# Designing a nanobody against Streptomyces alpha-amylase

A tyrosine at the start of a glycine-rich loop marks this site on Streptomyces alpha-amylase. Nearby are short stretches of strand, a leucine and two acidic side chains. All structures and outcomes here are model predictions, not experimental results.

Target: MAVLTTAGAAAAAPAAGEGESAPGCVQYAATWRYTHVTNACDTAYRLTVEYTDGTAVPCRDAQPGATVTFPGYGPGGNGVLRVRLCQPPR

Starting nanobody: QVQLVESGGGLVQAGGSLRLSCAASGITSSINFRGWYRQAPGKERELVAGIALKNGVLYYADSVKGRFTISRDNAKNTVYLQMNSLKPEDTAVYYCAALVLGYTQSWYWGQGTQVTVSS

The two are predicted to dock like this:
């Protein structure tokens, strides 16, 4: 008999390669309309979201305690693979 | 609401091959992404390979490109990871994962299967 205990935290799964995943204190919740990213760290970050269809979105600054909003998965079903750190622009 | 069961792990010599399977059951119509992640002791879990189910886009970690192939059998709700030319650094617990789009997005994970590559 299988036990359905998948109540573990949904960890952002970092990809090897480009860019560094955001620290664990950066949390997100994705819905149909919005992806809300909360920086619960004590450090400011520039953040972006990587989506299942490869869509790139502009980076946004998130101060400690702030929530910033990115596109949700929408009719395209564009789920969130991870939140990633951006490099500062010049 | 989604169960994932991995199989196919084991001990293999360097240069060998293994094929992992991940069968999904439950409410699978909202699965948006299926993938394989791995975690070696003392290291972070990393994406190995994945399929975005909506558009068929494939993802591979650089360290496995050309050696590993992800595939799926939709009739069986199963994804496979064919691992060729295995190296000792491929030793890890391999987890299959499903990204589900419901009211909110959720990740589901299998229990993990050990792959050990001996030199």
């Amino acid at each position: 008999m299988a036990v359905l205990t998948t109540a573990g935290a949904a960890a952002a799964a970092p990809a090897a390669g480009e860019g560094e995943s955001a620290p664990g204190c950066v949390q997100y919740a994705a819905t149909w309309r919005y992806t809300h990213v909360t920086n619960a760290c004590d450090t400011a970050y520039r953040l972006t979201v990587e989506y299942t269809d490869g869509t790139a979105v502009p980076c946004r600054d998130a101060q400690p305690g702030a929530t910033v909003t990115f596109p949700g998965y929408g009719p395209g079903g564009n789920g969130v693979l991870r939140v990633r750190l951006c490099q500062p622009p010049r | 609401q989604v169960q994932l069961v991995e199989s196919g792990g084991g001990l293999v010599q360097a240069g060998g091959s293994l094929r992992l399977s991940c069968a999904a059951s439950g409410i699978t119509s909202s699965i948006n992404f299926r993938g394989w992640y791995r975690q070696a002791p003392g290291k972070e879990r990393e994406l190995v390979a994945g399929i975005a189910l909506k558009n068929g886009v494939l993802y591979y970690a650089d360290s496995v490109k050309g050696r590993f192939t992800i595939s799926r059998d939709n009739a069986k709700n199963t994804v496979y990871l064919q691992m060729n030319s295995l190296k000792p650094e491929d030793t890890a617990v391999y987890y299959c994962a499903a990204l589900v789009l419901g009211y909110t997005q959720s990740w589901y994970w299998g229990q993990g299967t050990q792959v050990t590559v001996s030199s």

Numbering is sequential along each chain, not an antibody scheme. Each trial changes the current lead, initially the starting nanobody, and is compared with it.

## F33G+W107V

Q: Is F33G+W107V predicted to strengthen or weaken binding?

A: It is predicted to weaken it greatly. F33 in CDR1 and W107 in CDR3 both rest against target L81, and F33 also meets target T52. The variant has no reliable placement, plausibly because the smaller residues leave that leucine uncovered.

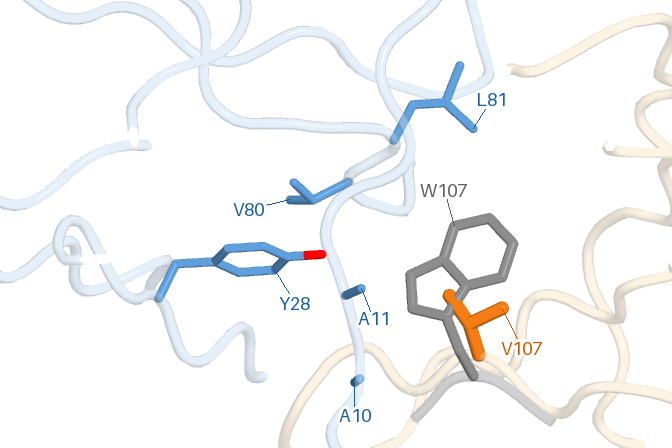
W107V is laid onto the earlier pose near target Y28, V80 and L81, with the old side chain gray, the new one orange and target residues blue. Dashes in these pictures mark polar contacts in a single prediction; the discussion ignores those that don't recur across predictions.

## T104V+Q105W

Q: Which direction does predicted binding move with T104V+Q105W?

A: Sharply downward. In CDR3, T104 only grazes target A30 and T31, but Q105 hydrogen-bonds to target Y28 and the backbones of A30 and V80. No dependable pose emerges, perhaps because tryptophan cannot reproduce the amide's bonds.

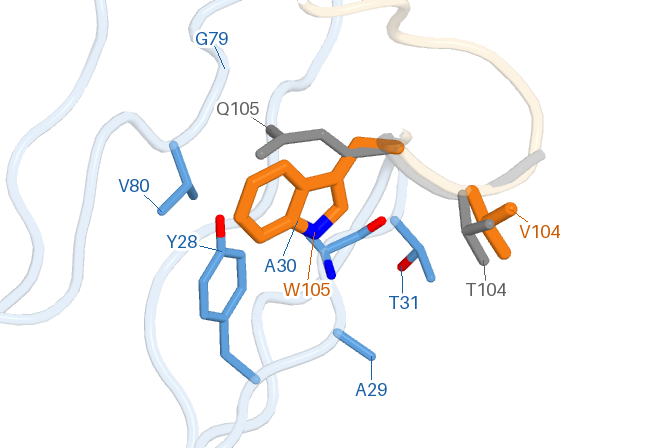
T104V+Q105W is overlaid on the earlier pose beside target Y28, A30, T31 and V80.

## N32Q+K54D+T104N

Q: Suppose someone swaps in N32Q+K54D+T104N. Is that a predicted upgrade?

A: No, a steep downgrade, with an uncertain pose. N32 in CDR1 hydrogen-bonds to target T52 and the G77 backbone, while K54 in CDR2 lies against target G76. Glutamine may overreach, and aspartate may repel target D53. T104N alters only a light contact.

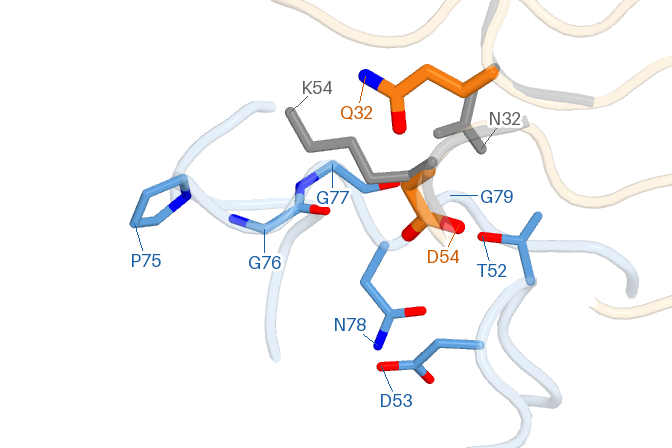
N32Q and K54D are laid onto the earlier pose near target T52, D53, G76 and G77.

## Y59D+Y103M+Y108K

Q: Does Y59D+Y103M+Y108K give stronger predicted binding than the current lead?

A: No, much weaker, and the nanobody finds no settled position. Y59 in CDR2 touches target L81 and hydrogen-bonds to the T52 and G54 backbones, a reach that aspartate probably lacks. In CDR3, Y103 only skims the target and Y108 makes no lasting contact.

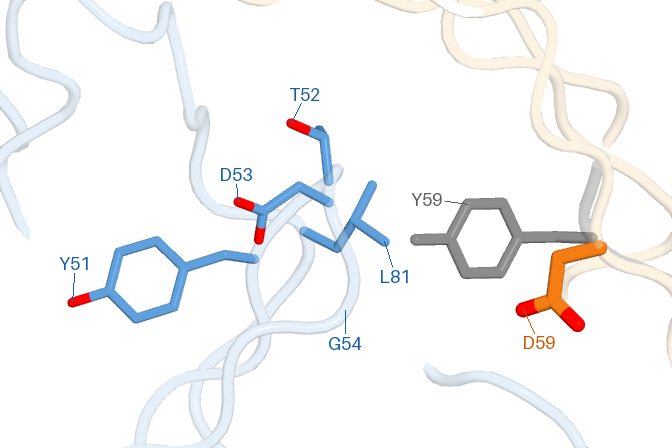
Y59D is overlaid on the earlier pose by target T52, G54 and L81.

## T104M+Q105I

Q: Does T104M+Q105I reduce predicted affinity?

A: Yes, severely, leaving no trustworthy pose. Isoleucine has no polar group to offer target Y28 or the V80 backbone, which may matter more than enlarging the marginal T104.

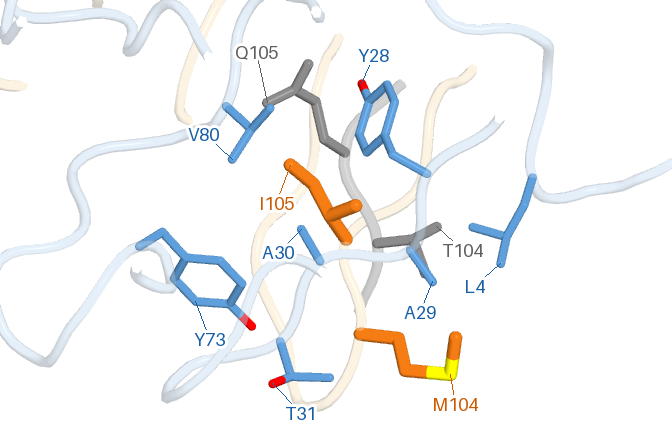
T104M+Q105I appears with target Y28, A30, T31 and V80.

## L101R+Y108M

Q: Is L101R+Y108M predicted to strengthen or weaken binding?

A: To weaken it, with the placement in doubt. L101 in CDR3 nestles against target Y73 and G77, an uncharged surface that may suit arginine poorly. Y108 has no stable contact to lose.

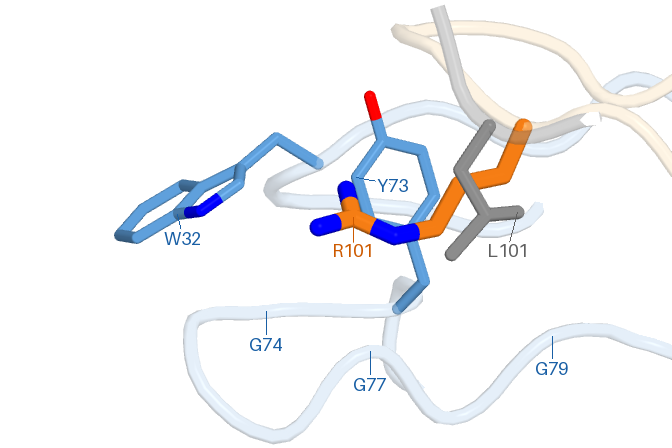
L101R is laid onto the earlier pose near target W32, Y73 and G77.

## F33V+Y59H

Q: Which way does predicted binding move with F33V+Y59H?

A: Downward. V33 keeps target T52 but loses L81. H59 retains L81 and the T52 backbone bond, exchanging the bond to target G54 for one to E50. As the pose shifts, nanobody E44 bonds to the target's G24 backbone and nanobody L99 leaves target G79. The lost nonpolar contacts may outweigh the new bonds.

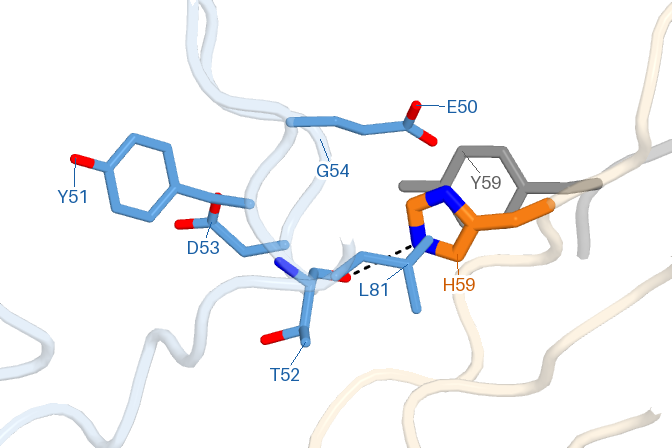
Y59H is shown with target E50, T52, G54 and L81.

## F33K+T104I+S106K

Q: Would F33K+T104I+S106K be a predicted upgrade?

A: No, a major downgrade, without a credible pose. F33K puts a charge where a ring covers target L81, a likely cost. The CDR3 positions 104 and 106 have little or no target contact beforehand.

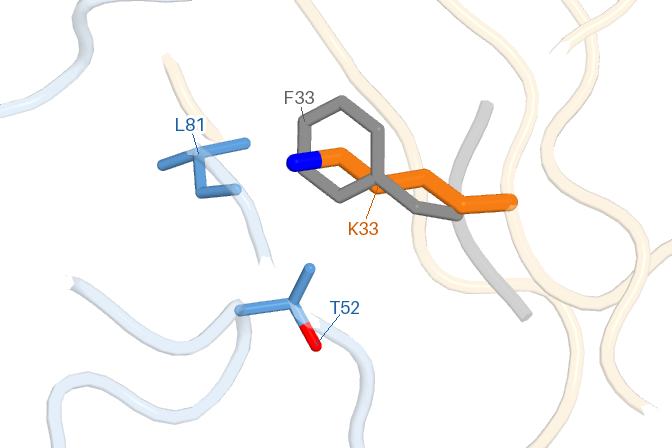
F33K is shown beside target T52 and L81.

## Y59D+Q105S

Q: Does Y59D+Q105S bring stronger predicted binding?

A: No, it weakens greatly and the pose is unresolved. Both replacements are polar but shorter, so they may fall short of the target backbone at T52 and V80, respectively.

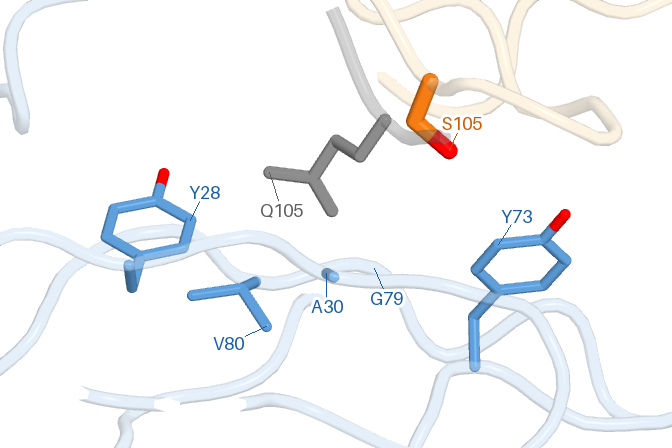
Q105S is overlaid on the earlier pose near target Y28, A30 and V80.

## L101I+G102E

Q: Does L101I+G102E lower predicted affinity?

A: Yes, substantially, and no firm pose appears. L101 leans on target Y73, and the backbone of neighboring G102 hydrogen-bonds to it. Branching near the backbone or an added acid could disturb this fit.

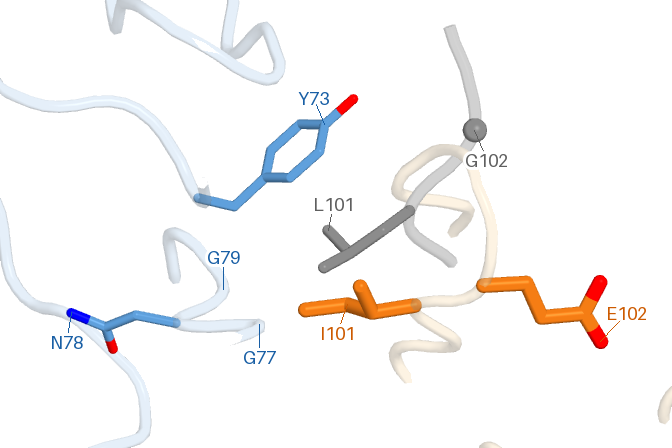
L101I+G102E appears with target Y73, G77 and G79.

## Y59A+W107F

Q: Is Y59A+W107F predicted to strengthen or weaken binding?

A: To weaken it, with an unreliable pose. Both changes shrink side chains touching target L81, and alanine also gives up the hydroxyl of Y59. Either loss could contribute.

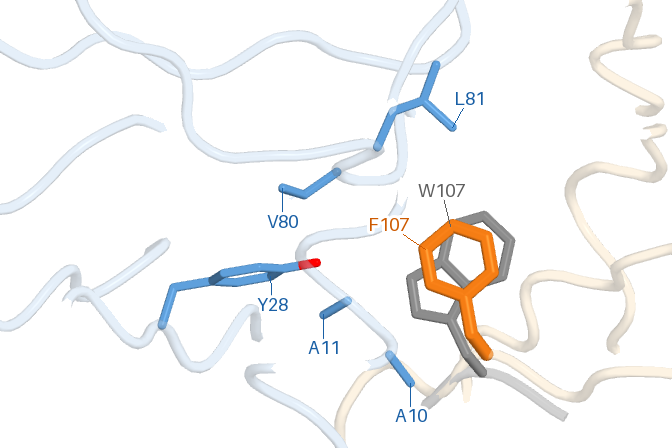
W107F is shown near target Y28, V80 and L81.

## K54F+Q105I

Q: Where does predicted binding go with K54F+Q105I?

A: Far downward, with no clear placement. A ring replaces the flexible lysine beside target G76, and position 105 again loses its amide. Both Q105I variants fare badly, though each carries another change.

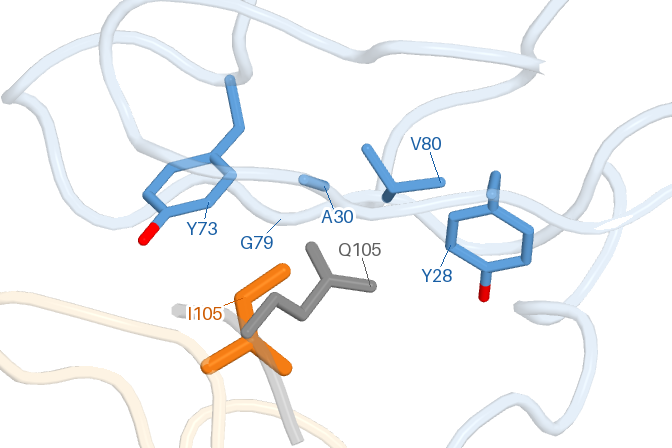
Q105I is shown with target Y28, A30 and V80.

## F33E+Q105E

Q: Suppose F33E+Q105E goes in. Is that a predicted upgrade?

A: No, a large downgrade, and the pose is doubtful. One acid lands by nonpolar target L81. The other keeps glutamine's shape but presumably cannot donate a hydrogen bond to the target's V80 backbone.

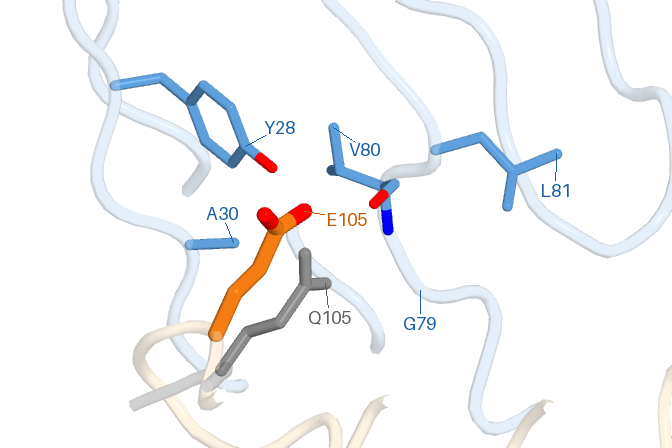
Q105E is laid onto the earlier pose by target Y28, A30 and V80.

## Y103D+T104I

Q: Does Y103D+T104I give stronger predicted binding than the current lead?

A: Yes, and this variant becomes the current lead. Like the tyrosine, D103 brushes target T31, W32 and Y73, now adding A30. I104 still grazes target A30 and T31. The pose shifts, but these faint contacts do not explain the gain.

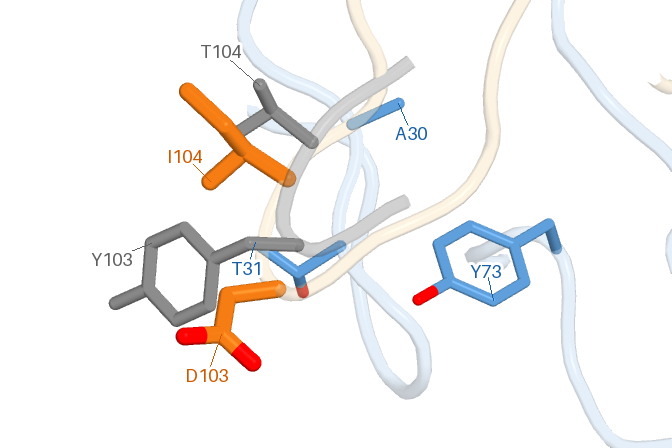
Y103D+T104I appears beside target A30, T31 and Y73.

## N32G+A52D

Q: Does N32G+A52D reduce predicted affinity?

A: Yes, drastically, with no dependable pose. Glycine removes the amide that reaches target T52 and G77. In CDR2, nanobody A52 sits against target T52, where aspartate may be too large or too near target D53.

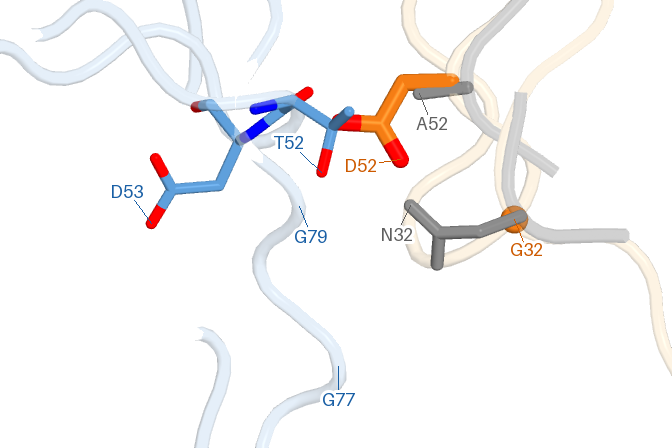
N32G+A52D is overlaid on the earlier pose near target T52, D53 and G77.

## N55Y+V57R

Q: Is N55Y+V57R predicted to strengthen or weaken binding?

A: Neither; it stays about the same, and the current lead stands. The pose shifts, and in CDR2, Y55 loses the asparagine's light touch on target T52 and D53. R57 reaches target D53 where valine has no regular contact, so the effects may cancel.

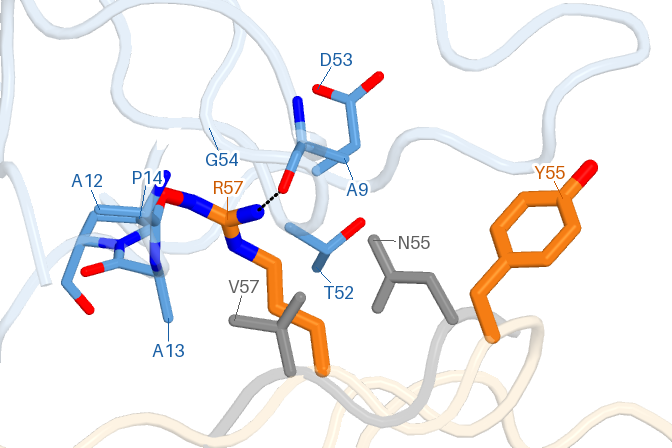
N55Y+V57R is shown with target T52, D53 and G54.

## V57L+G102R

Q: Which direction does predicted binding move with V57L+G102R?

A: Upward, making this the current lead. L57 now skims target A7, T52, D53 and G54. R102 only grazes target Y73, losing the glycine's backbone bond. The pose shifts and nanobody L101 gains target G79, so added surface contact may compensate, though neither change is tested alone.

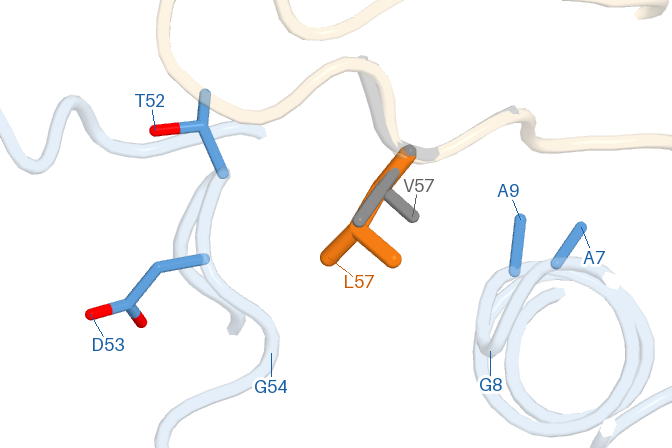
V57L is shown near target A7, T52, D53 and G54, with the old binder laid onto the new pose.

## Y59R+L101W+R102G

Q: Would swapping in Y59R+L101W+R102G be a predicted upgrade?

A: Yes, an upgrade, and it becomes the current lead. R59 keeps the contact with target L81 and the Y51 and T52 backbone bonds that Y59 makes by this stage. It leaves target A13, meets G17 and forms a salt bridge with E50. Arginine seems well suited, with a long nonpolar stem and a charged, hydrogen-donating tip.

W101 retains target Y73 and G77, trades G79 for P75 and hydrogen-bonds to the G74 backbone, as its ring NH allows. G102 restores the backbone bond to target Y73.

In the shifted pose, nanobody K54 pairs with target D53, and nanobody N32 bonds to the target's N78 backbone. Nanobody Q105 loses its bonds to target Y28 and A30, and W107 loses one to Y28. The credit belongs to the three changes together.

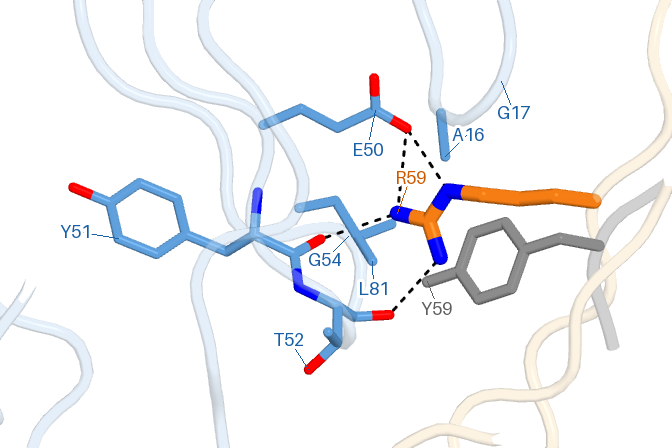
Y59R is shown with target G17, E50, Y51, T52 and L81.

## F33W+L99F

Q: Does F33W+L99F bring stronger predicted binding than the current lead?

A: No, far weaker, with no convincing pose. F33 fits against target T52 and L81, and L99 in CDR3 against target G79. Larger rings may crowd these contacts.

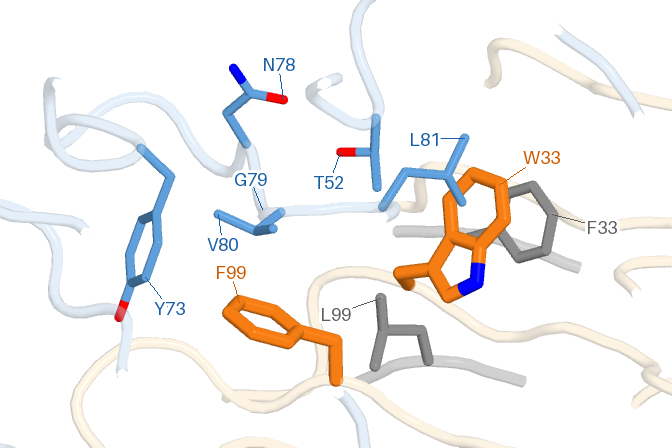
F33W+L99F appears with target T52, G79 and L81.

## What this target wants

The best design carries V57L+Y59R+L101W+Y103D+T104I. It is predicted to bind far better than the start, with a confidently modelled interface.

Final nanobody: QVQLVESGGGLVQAGGSLRLSCAASGITSSINFRGWYRQAPGKERELVAGIALKNGLLRYADSVKGRFTISRDNAKNTVYLQMNSLKPEDTAVYYCAALVWGDIQSWYWGQGTQVTVSS

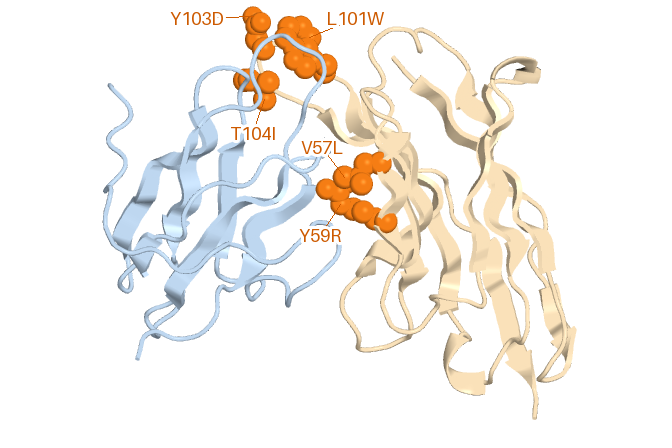
The whole final complex shows the target in pale blue, the nanobody in pale orange and the side chains that differ from the start as orange spheres.

The predictions favor covering target L81 with nanobody F33, W107 and a long side chain at 59. Positive charges suit the acidic patch, with nanobody R59 at target E50 and K54 at target D53. Small nanobody A52 fits against target T52.

Along the glycine-rich loop, they favor nanobody W101 against target Y73 and P75, L99 against G79, and the N32 amide bonding to exposed backbone. In the final model, the backbones of nanobody G102, D103 and Q105 all bond to target Y73. D103 also meets target W32, and Q105 holds the V80 backbone. Nanobody L57 and I104 accompany predicted gains without a clear role.

The predictions disfavor variants that replace N32, F33 or Q105, shrink 59 or 107, enlarge 99, or put acids at 52, 54, 59 or 102. Every trial combines changes, so these preferences are inferences from groups of changes.